# Mutating a nanobody against UPF0235 protein A7E75_03995

A surface that mixes oily and polar groups poses a double problem: a binder must cover the hydrophobic side chains without stranding a charge or a hydrogen-bonding group away from water. The site considered here, on UPF0235 protein A7E75_03995 from Desulfuromonadales, is such a mixture, spread over helices, strands and loops.

Target sequence: MSGCLTPSDAGVLLDIHVQPRASRNELAGLQGDCLKLRLTSPPVEGAANKACREFIAKLLGVAKSRVTLVSGDKSRHKRLLIEGMTVEEVRSVLS

Starting nanobody (VHH): QVQLVESGGGLVQAGDSLTLSCAASGRGFSRLNSGWFRQHPGKEREFVASITRIFGNTYYADSVKGRFTISRDDVKNMVYLQMNSLKPEDTAVYYCAARRKVLPTTKPEEWDYWGQGTQVTVSS

Co-folded model of the target and the binder:
Amino acid sequence: MSGCLTPSDAGVLLDIHVQPRASRNELAGLQGDCLKLRLTSPPVEGAANKACREFIAKLLGVAKSRVTLVSGDKSRHKRLLIEGMTVEEVRSVLS
Amino acid sequence: QVQLVESGGGLVQAGDSLTLSCAASGRGFSRLNSGWFRQHPGKEREFVASITRIFGNTYYADSVKGRFTISRDDVKNMVYLQMNSLKPEDTAVYYCAARRKVLPTTKPEEWDYWGQGTQVTVSS
């Protein structure tokens, strides 16, 4: 079972590994403790962070304001908080 | 809760083109990946093509790559399969399918919703 999801008082923490400057946007699977995401965005932290939040919000069908970057602002390993969802709800979309 | 209805099948000559359509009804189509499978007489369903809902990534079986194109229209809740350069080997019942899980797959047992199928017959 994926270890990329952690319950939190406000919702679910999701651990992501982002590969920027990919040839196409693509959800590359679940690896170890991370959801793997390829993005065409540049490797600069602002662009990848914005794309990651937008993609995850669209994937889960929630408003972008409910998806916030908790850590990894300058890292390929990012942690997002998804408000108002349970681990089971998020897992049902991913696996 | 999603229902899929295929149309556009028929009898054509080798080398012809044909467009299959799949109309989706019910809520939640935009949250599903879409695909096409086909079943030759006496065989199990085999993967033809799929398209993901998030990025529109397309995947094709080797036997149809370069000849078939899958597309979707989330406003009209439609999935299409444009089939060009048809061969007698393409003769099959074609099924529209949809899947809730986000990662792509070619395994029929991992797809959640299925249409009734539409017959495509390609004469030599």

All structures and binding effects described here were computed, and none was measured in a laboratory. Residues are numbered sequentially along each chain, not by an antibody scheme, and belong to the binder unless marked as the target's. Each step mutated the template, meaning the best design so far. The first template was the starting nanobody, which had no reliably modelled binding position.

## Step 1: F55L, N57D, Y59K

With F55L, N57D and Y59K in CDR2, predicted affinity decreased. The mutations removed two aromatic rings and added two charges, but neither design docked convincingly, so no contact explained the loss.

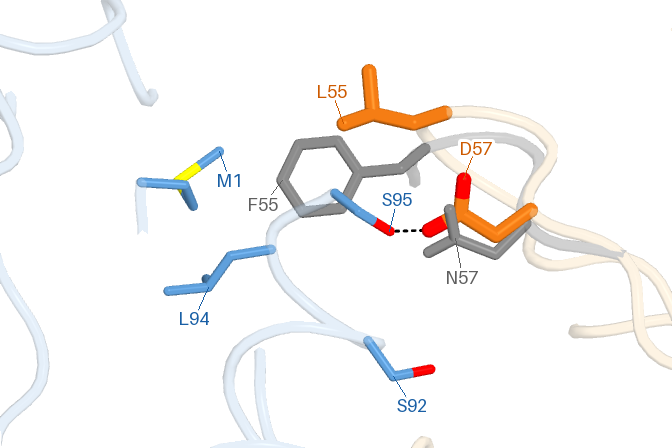
F55L and N57D with target M1, S92, L94 and S95, the old binder laid onto the new pose; old side chains are gray, new ones orange and target residues blue. Each close-up shows one of several predicted models, with close polar atoms joined by dashes; the text counts only contacts that most of the models share.

## Step 2: R31Y, R53V, F55Y, V102Y

R31Y, R53V, F55Y and V102Y, spanning all three CDRs, were expected to reduce affinity. Trading two arginines for neutral residues and adding aromatic bulk left the binding position unresolved.

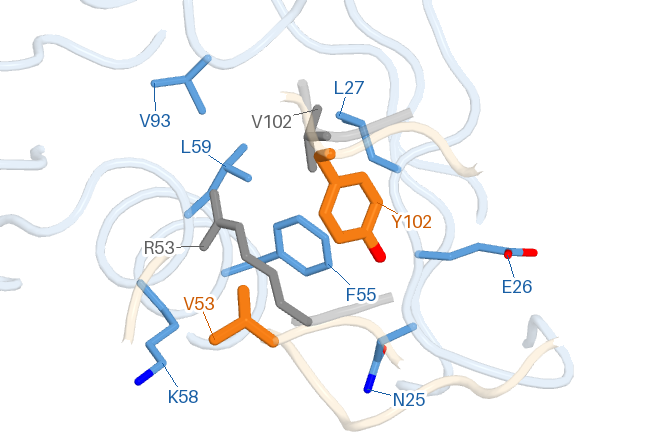
V102Y and R53V with target L27, F55, K58, L59 and V93.

## Step 3: R53G, I54L, Y59F

The CDR2 mutations R53G, I54L and Y59F lowered predicted affinity. They removed a charge, reshaped a hydrophobic side chain and deleted a hydroxyl, again without a dependable complex to interpret.

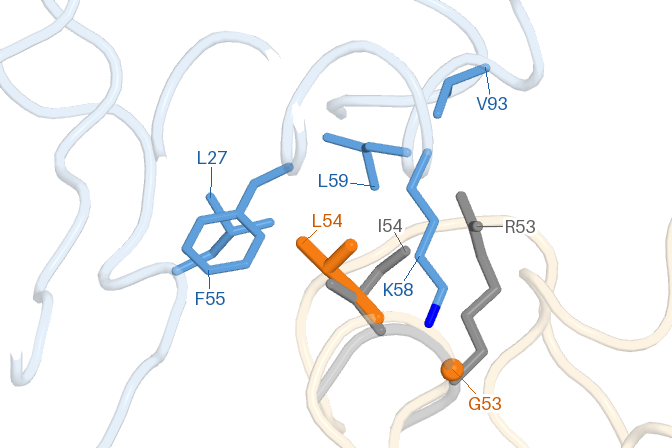
I54L and R53G with target L27, F55, K58, L59 and V93.

## Step 4: S34P, R53G, G56L

S34P in CDR1, with R53G and G56L in CDR2, was expected to enhance affinity, and this design became the template. A credible complex emerged, although none of the new residues contacted the target consistently. They may have acted through loop shape or by removing an awkward arginine, but no single mutation could be credited.

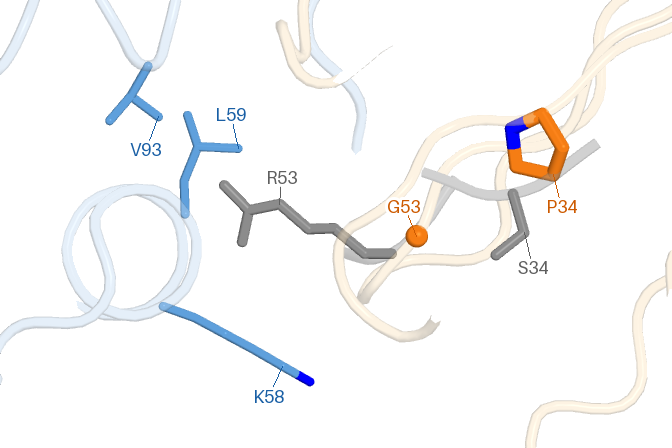
R53G and S34P with target K58, L59 and V93.

## Step 5: R31I

R31I in CDR1 decreased predicted affinity. R31 had hydrogen-bonded to the backbone of target L59, near a helix end, where exposed carbonyls suit arginine. Isoleucine's side chain cannot donate such a bond, which may be why the docking became uncertain.

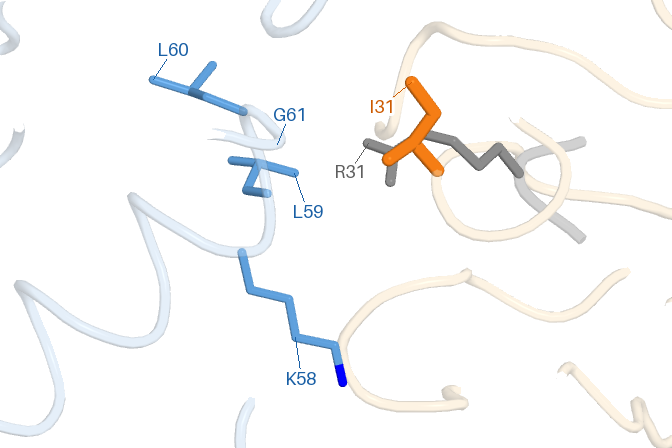
R31I with target K58, L59, L60 and G61.

## Step 6: F55I, Y59R, K101R, L103E

Under F55I, Y59R, K101R and L103E, predicted affinity fell sharply. In CDR2, F55 had rested against target F55, K58 and L59, and Y59 had hydrogen-bonded to target E26. In CDR3, K101 had bonded to the backbone of target S95, while L103 lay on target L27 and G29. The variant had no trustworthy placement. A charge at hydrophobic position 103 was one plausible cause among several.

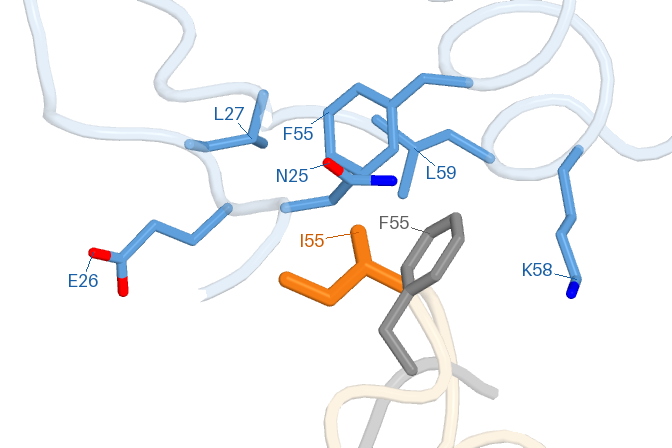
F55I with target N25, E26, L27, F55, K58 and L59.

## Step 7: F55Y

F55Y alone was expected to reduce affinity greatly. The ring had sat against target F55, K58 and L59, and adding a hydroxyl left no well-defined complex. In this template, the polar tip may have lacked room or a partner.

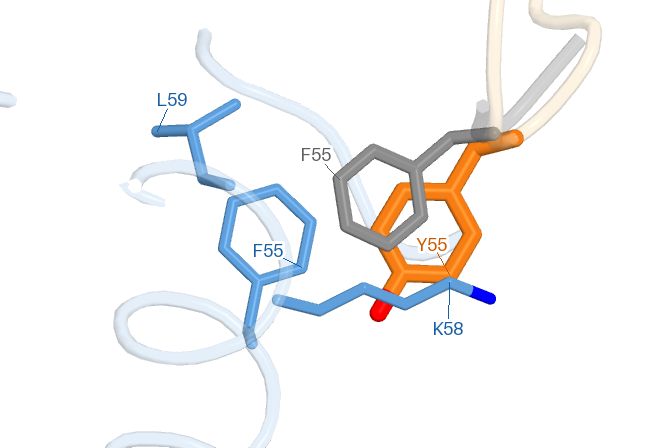
F55Y, laid onto the earlier pose, with target F55, K58 and L59.

## Step 8: Y59G

Y59G caused a large drop in predicted affinity, and the docking became unreliable. Glycine removed the side chain that had hydrogen-bonded to target E26, suggesting that tyrosine's reach to this carboxylate helped anchor CDR2.

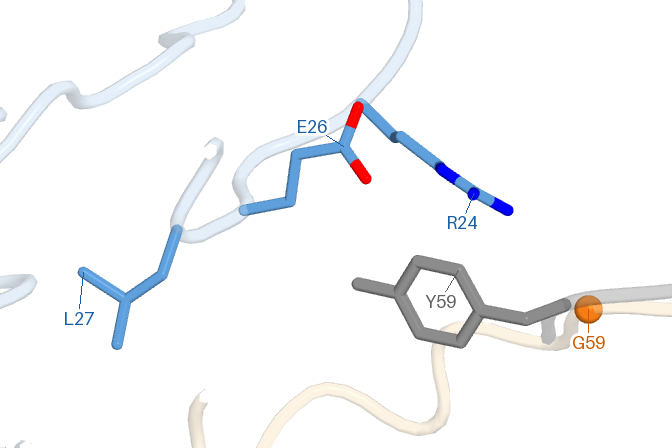
Y59G with target R24, E26 and L27.

## Step 9: G53W

With G53W, predicted affinity increased greatly, and the variant became the template. Glycine had made no lasting contact, whereas tryptophan lay against target K58 and L59. Its broad ring probably covered the leucine and the lysine's hydrocarbon stem.

The rest of CDR2 adjusted. I54 gained contact with target F55 and L59, while binder F55 left target K58 and L59 and reached target N25. The backbone of T58 lost a hydrogen bond to target R24.

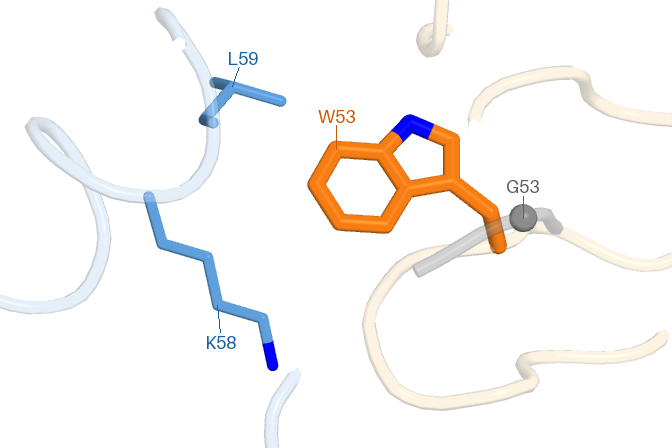
G53W with target K58 and L59.

## Step 10: R31N, N57T, Y59W

Together, R31N, N57T and Y59W were expected to reduce affinity substantially. The original residues had hydrogen-bonded to the target's L59 backbone, N25 backbone and E26, respectively. All the replacements can donate hydrogen bonds, yet no credible complex remained, perhaps because their donors sat in different places.

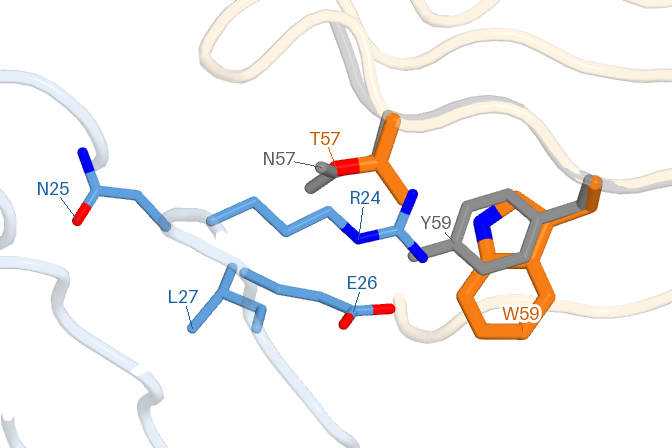
N57T and Y59W, laid onto the earlier pose, with target R24, N25, E26 and L27.

## Step 11: R99L, K101E, L103K

R99L, K101E and L103K in CDR3 cut predicted affinity steeply. R99 had only grazed the target, but K101 had lain along target S92 to S95, and L103 had contacted a patch including target L27, L30, L35 and L94. The loss of a defined position might reflect a glutamate near the target's negative C-terminus, a lysine among leucines, or both.

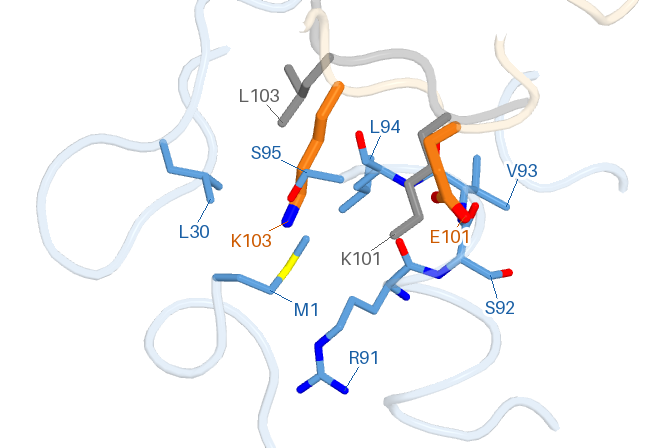
L103K and K101E, laid onto the earlier pose, with target L30, V93, L94 and S95.

## Step 12: Y59N

After Y59N, predicted affinity was far lower and the placement uncertain. Asparagine is polar but much shorter than tyrosine, so it probably could not preserve the bond to target E26.

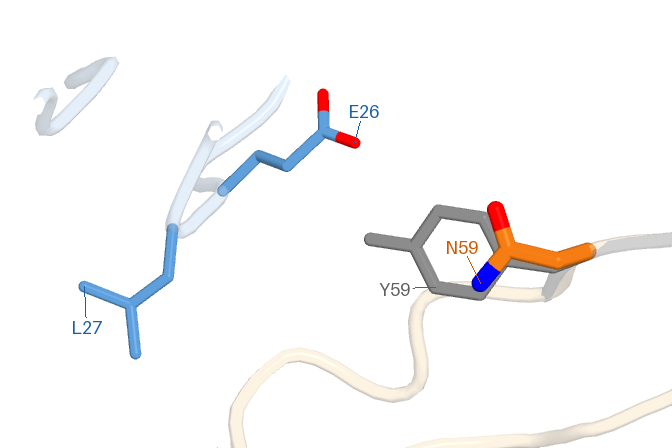
Y59N, laid onto the earlier pose, with target E26 and L27.

## Step 13: N57T

N57T by itself was expected to reduce affinity markedly. N57 had touched target E26 and hydrogen-bonded to the backbone of target N25. With shorter, branched threonine the docking lost definition, suggesting that the amide's geometry mattered.

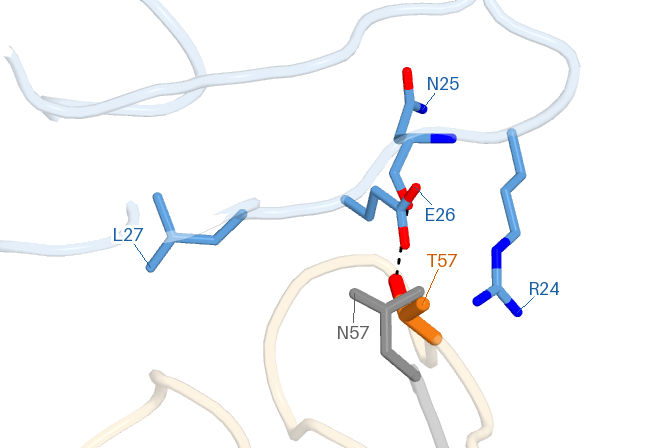
N57T with target R24, N25, E26 and L27.

## Step 14: F55W, Y59M, R99A

F55W, Y59M and R99A brought a large decrease in predicted affinity. W55 kept the contacts with target N25 and F55 and added target K58, and T58 regained its bond to target R24. However, M59 and A99 made no persistent contact, N57 stopped touching target E26, and K101 left target S92 and V93. Losing the Y59 hydrogen bond was a likely contributor, consistent with steps 8 and 12.

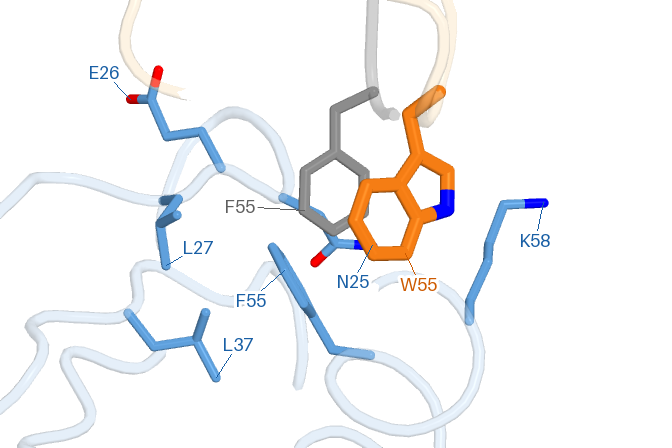
F55W with target N25, E26, F55 and K58.

## Step 15: R31Y, F55I, Y59P, L103F

For R31Y, F55I, Y59P and L103F, predicted affinity decreased heavily. The set replaced the donors to the target's L59 backbone and E26, removed the ring beside target F55, and enlarged the residue facing target L27 and G29. Without a reliable complex, these effects could not be separated.

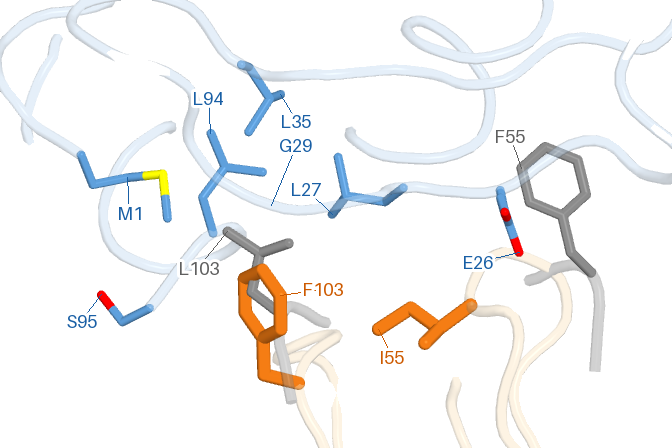
L103F and F55I with target E26, L27, G29, L35 and L94.

## Step 16: N57V, R100Y, V102I, L103P

N57V, R100Y, V102I and L103P were expected to reduce affinity greatly. R100 had only brushed target V93, but V102 and L103 had formed backbone-to-backbone hydrogen bonds with target V93 and L94, respectively. Proline lacks a backbone NH and may have disrupted this pairing, while valine removed the amide at 57. No convincing arrangement survived.

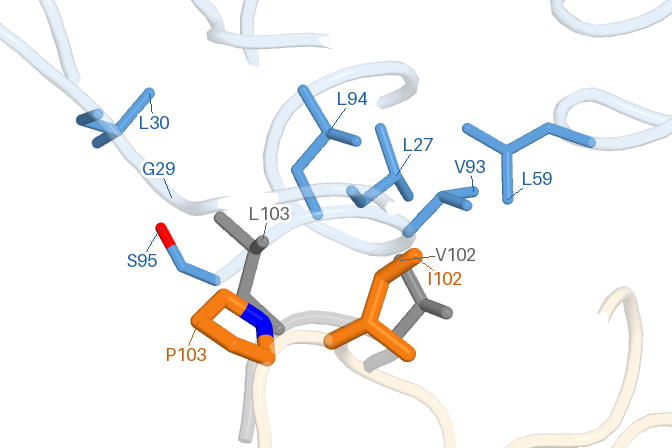
L103P and V102I, laid onto the earlier pose, with target L27, G29, V93 and L94.

## Step 17: I54L, F55Y, T58P, P104F

I54L, F55Y and T58P in CDR2, with P104F in CDR3, raised predicted affinity greatly and gave a new template. L54 retained contact with target F55, K58 and L59, and Y55 with target N25 and F55. Where T58 had only skimmed target R24, the backbone of P58 hydrogen-bonded to it. F104, like the proline before it, made no regular contact. V102 gained side-by-side contact with target V93, while N57, K101 and L103 stopped touching target E26, V93 and L35, respectively.

Proline may have steadied the loop, but no mutation was isolated. F55Y had lowered predicted affinity in step 7, so the ring's shift in step 9 may have made the hydroxyl tolerable.

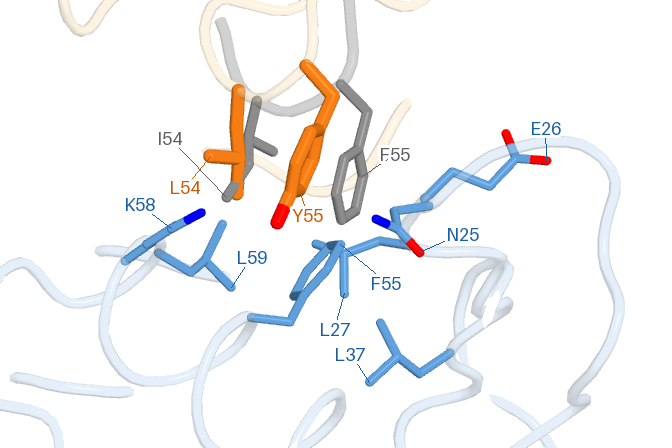
I54L and F55Y with target N25, F55, K58 and L59.

## Step 18: P58I

P58I decreased predicted affinity. The backbone bond to target R24 persisted, and Y55 and Y59 gained contact with target K58 and R24, respectively. Yet V102 lost contact with target L27 and V93, including its backbone hydrogen bond. Proline may therefore have helped orient the whole binder.

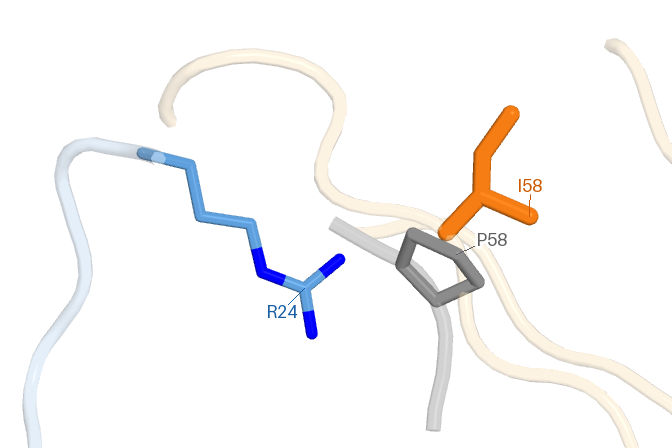
P58I with target R24.

## Step 19: R31Y

R31Y was expected to reduce affinity by a wide margin. Arginine had hydrogen-bonded to the backbones of target K58 and L59, whereas tyrosine found no stable contact. V102 also stopped resting against target V93, and L103 lost its backbone bond to target L94. As in step 5, arginine's long, flexible donor seemed hard to replace.

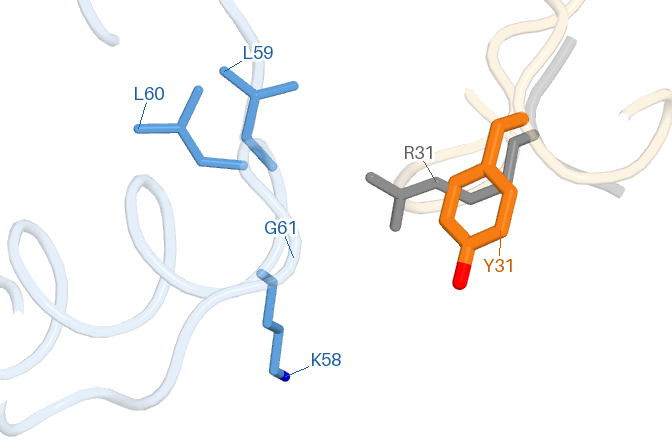
R31Y with target K58, L59, L60 and G61.

## What this target wants from a binder

The best design came from step 17, with a confidently modelled interface and far higher predicted affinity than the start. It carried S34P, R53W (by way of glycine), I54L, F55Y, G56L, T58P and P104F.

Final sequence: QVQLVESGGGLVQAGDSLTLSCAASGRGFSRLNPGWFRQHPGKEREFVASITWLYLNPYYADSVKGRFTISRDDVKNMVYLQMNSLKPEDTAVYYCAARRKVLFTTKPEEWDYWGQGTQVTVSS

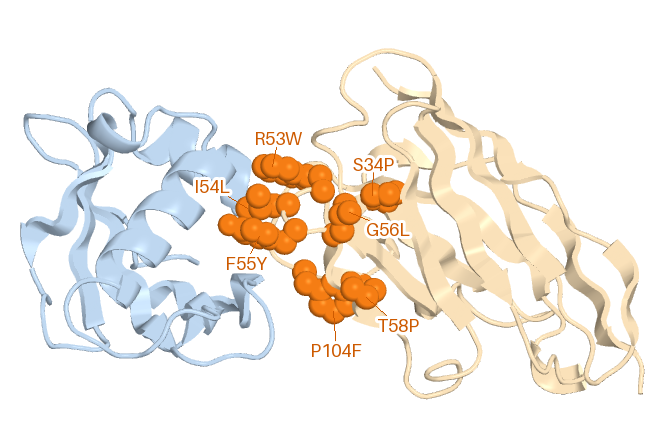
The final complex, with the target pale blue, the binder pale orange and side chains that differ from the start as orange spheres.

The predictions favored hydrophobic cover for the target helix bearing F55, K58 and L59: tryptophan at binder position 53, leucine at 54 and an aromatic ring at 55, with tyrosine depending on context. Around it, they favored precisely placed polar groups: R31 for the target's K58 and L59 backbone, N57 for its N25 backbone and Y59 for its E26. Proline was preferred to isoleucine at 58, beside target R24.

In CDR3, the favored design kept K101 at target S95 and aliphatic V102 and L103 against target L27 and L94, with their backbones bonded to the target's C-terminal residues. These positions were changed only in combinations, so their individual requirements are less certain.

The predictions argued against replacing R31, N57 or Y59, even with other polar residues, and more tentatively against an acid at 101 or a charge or proline at 103.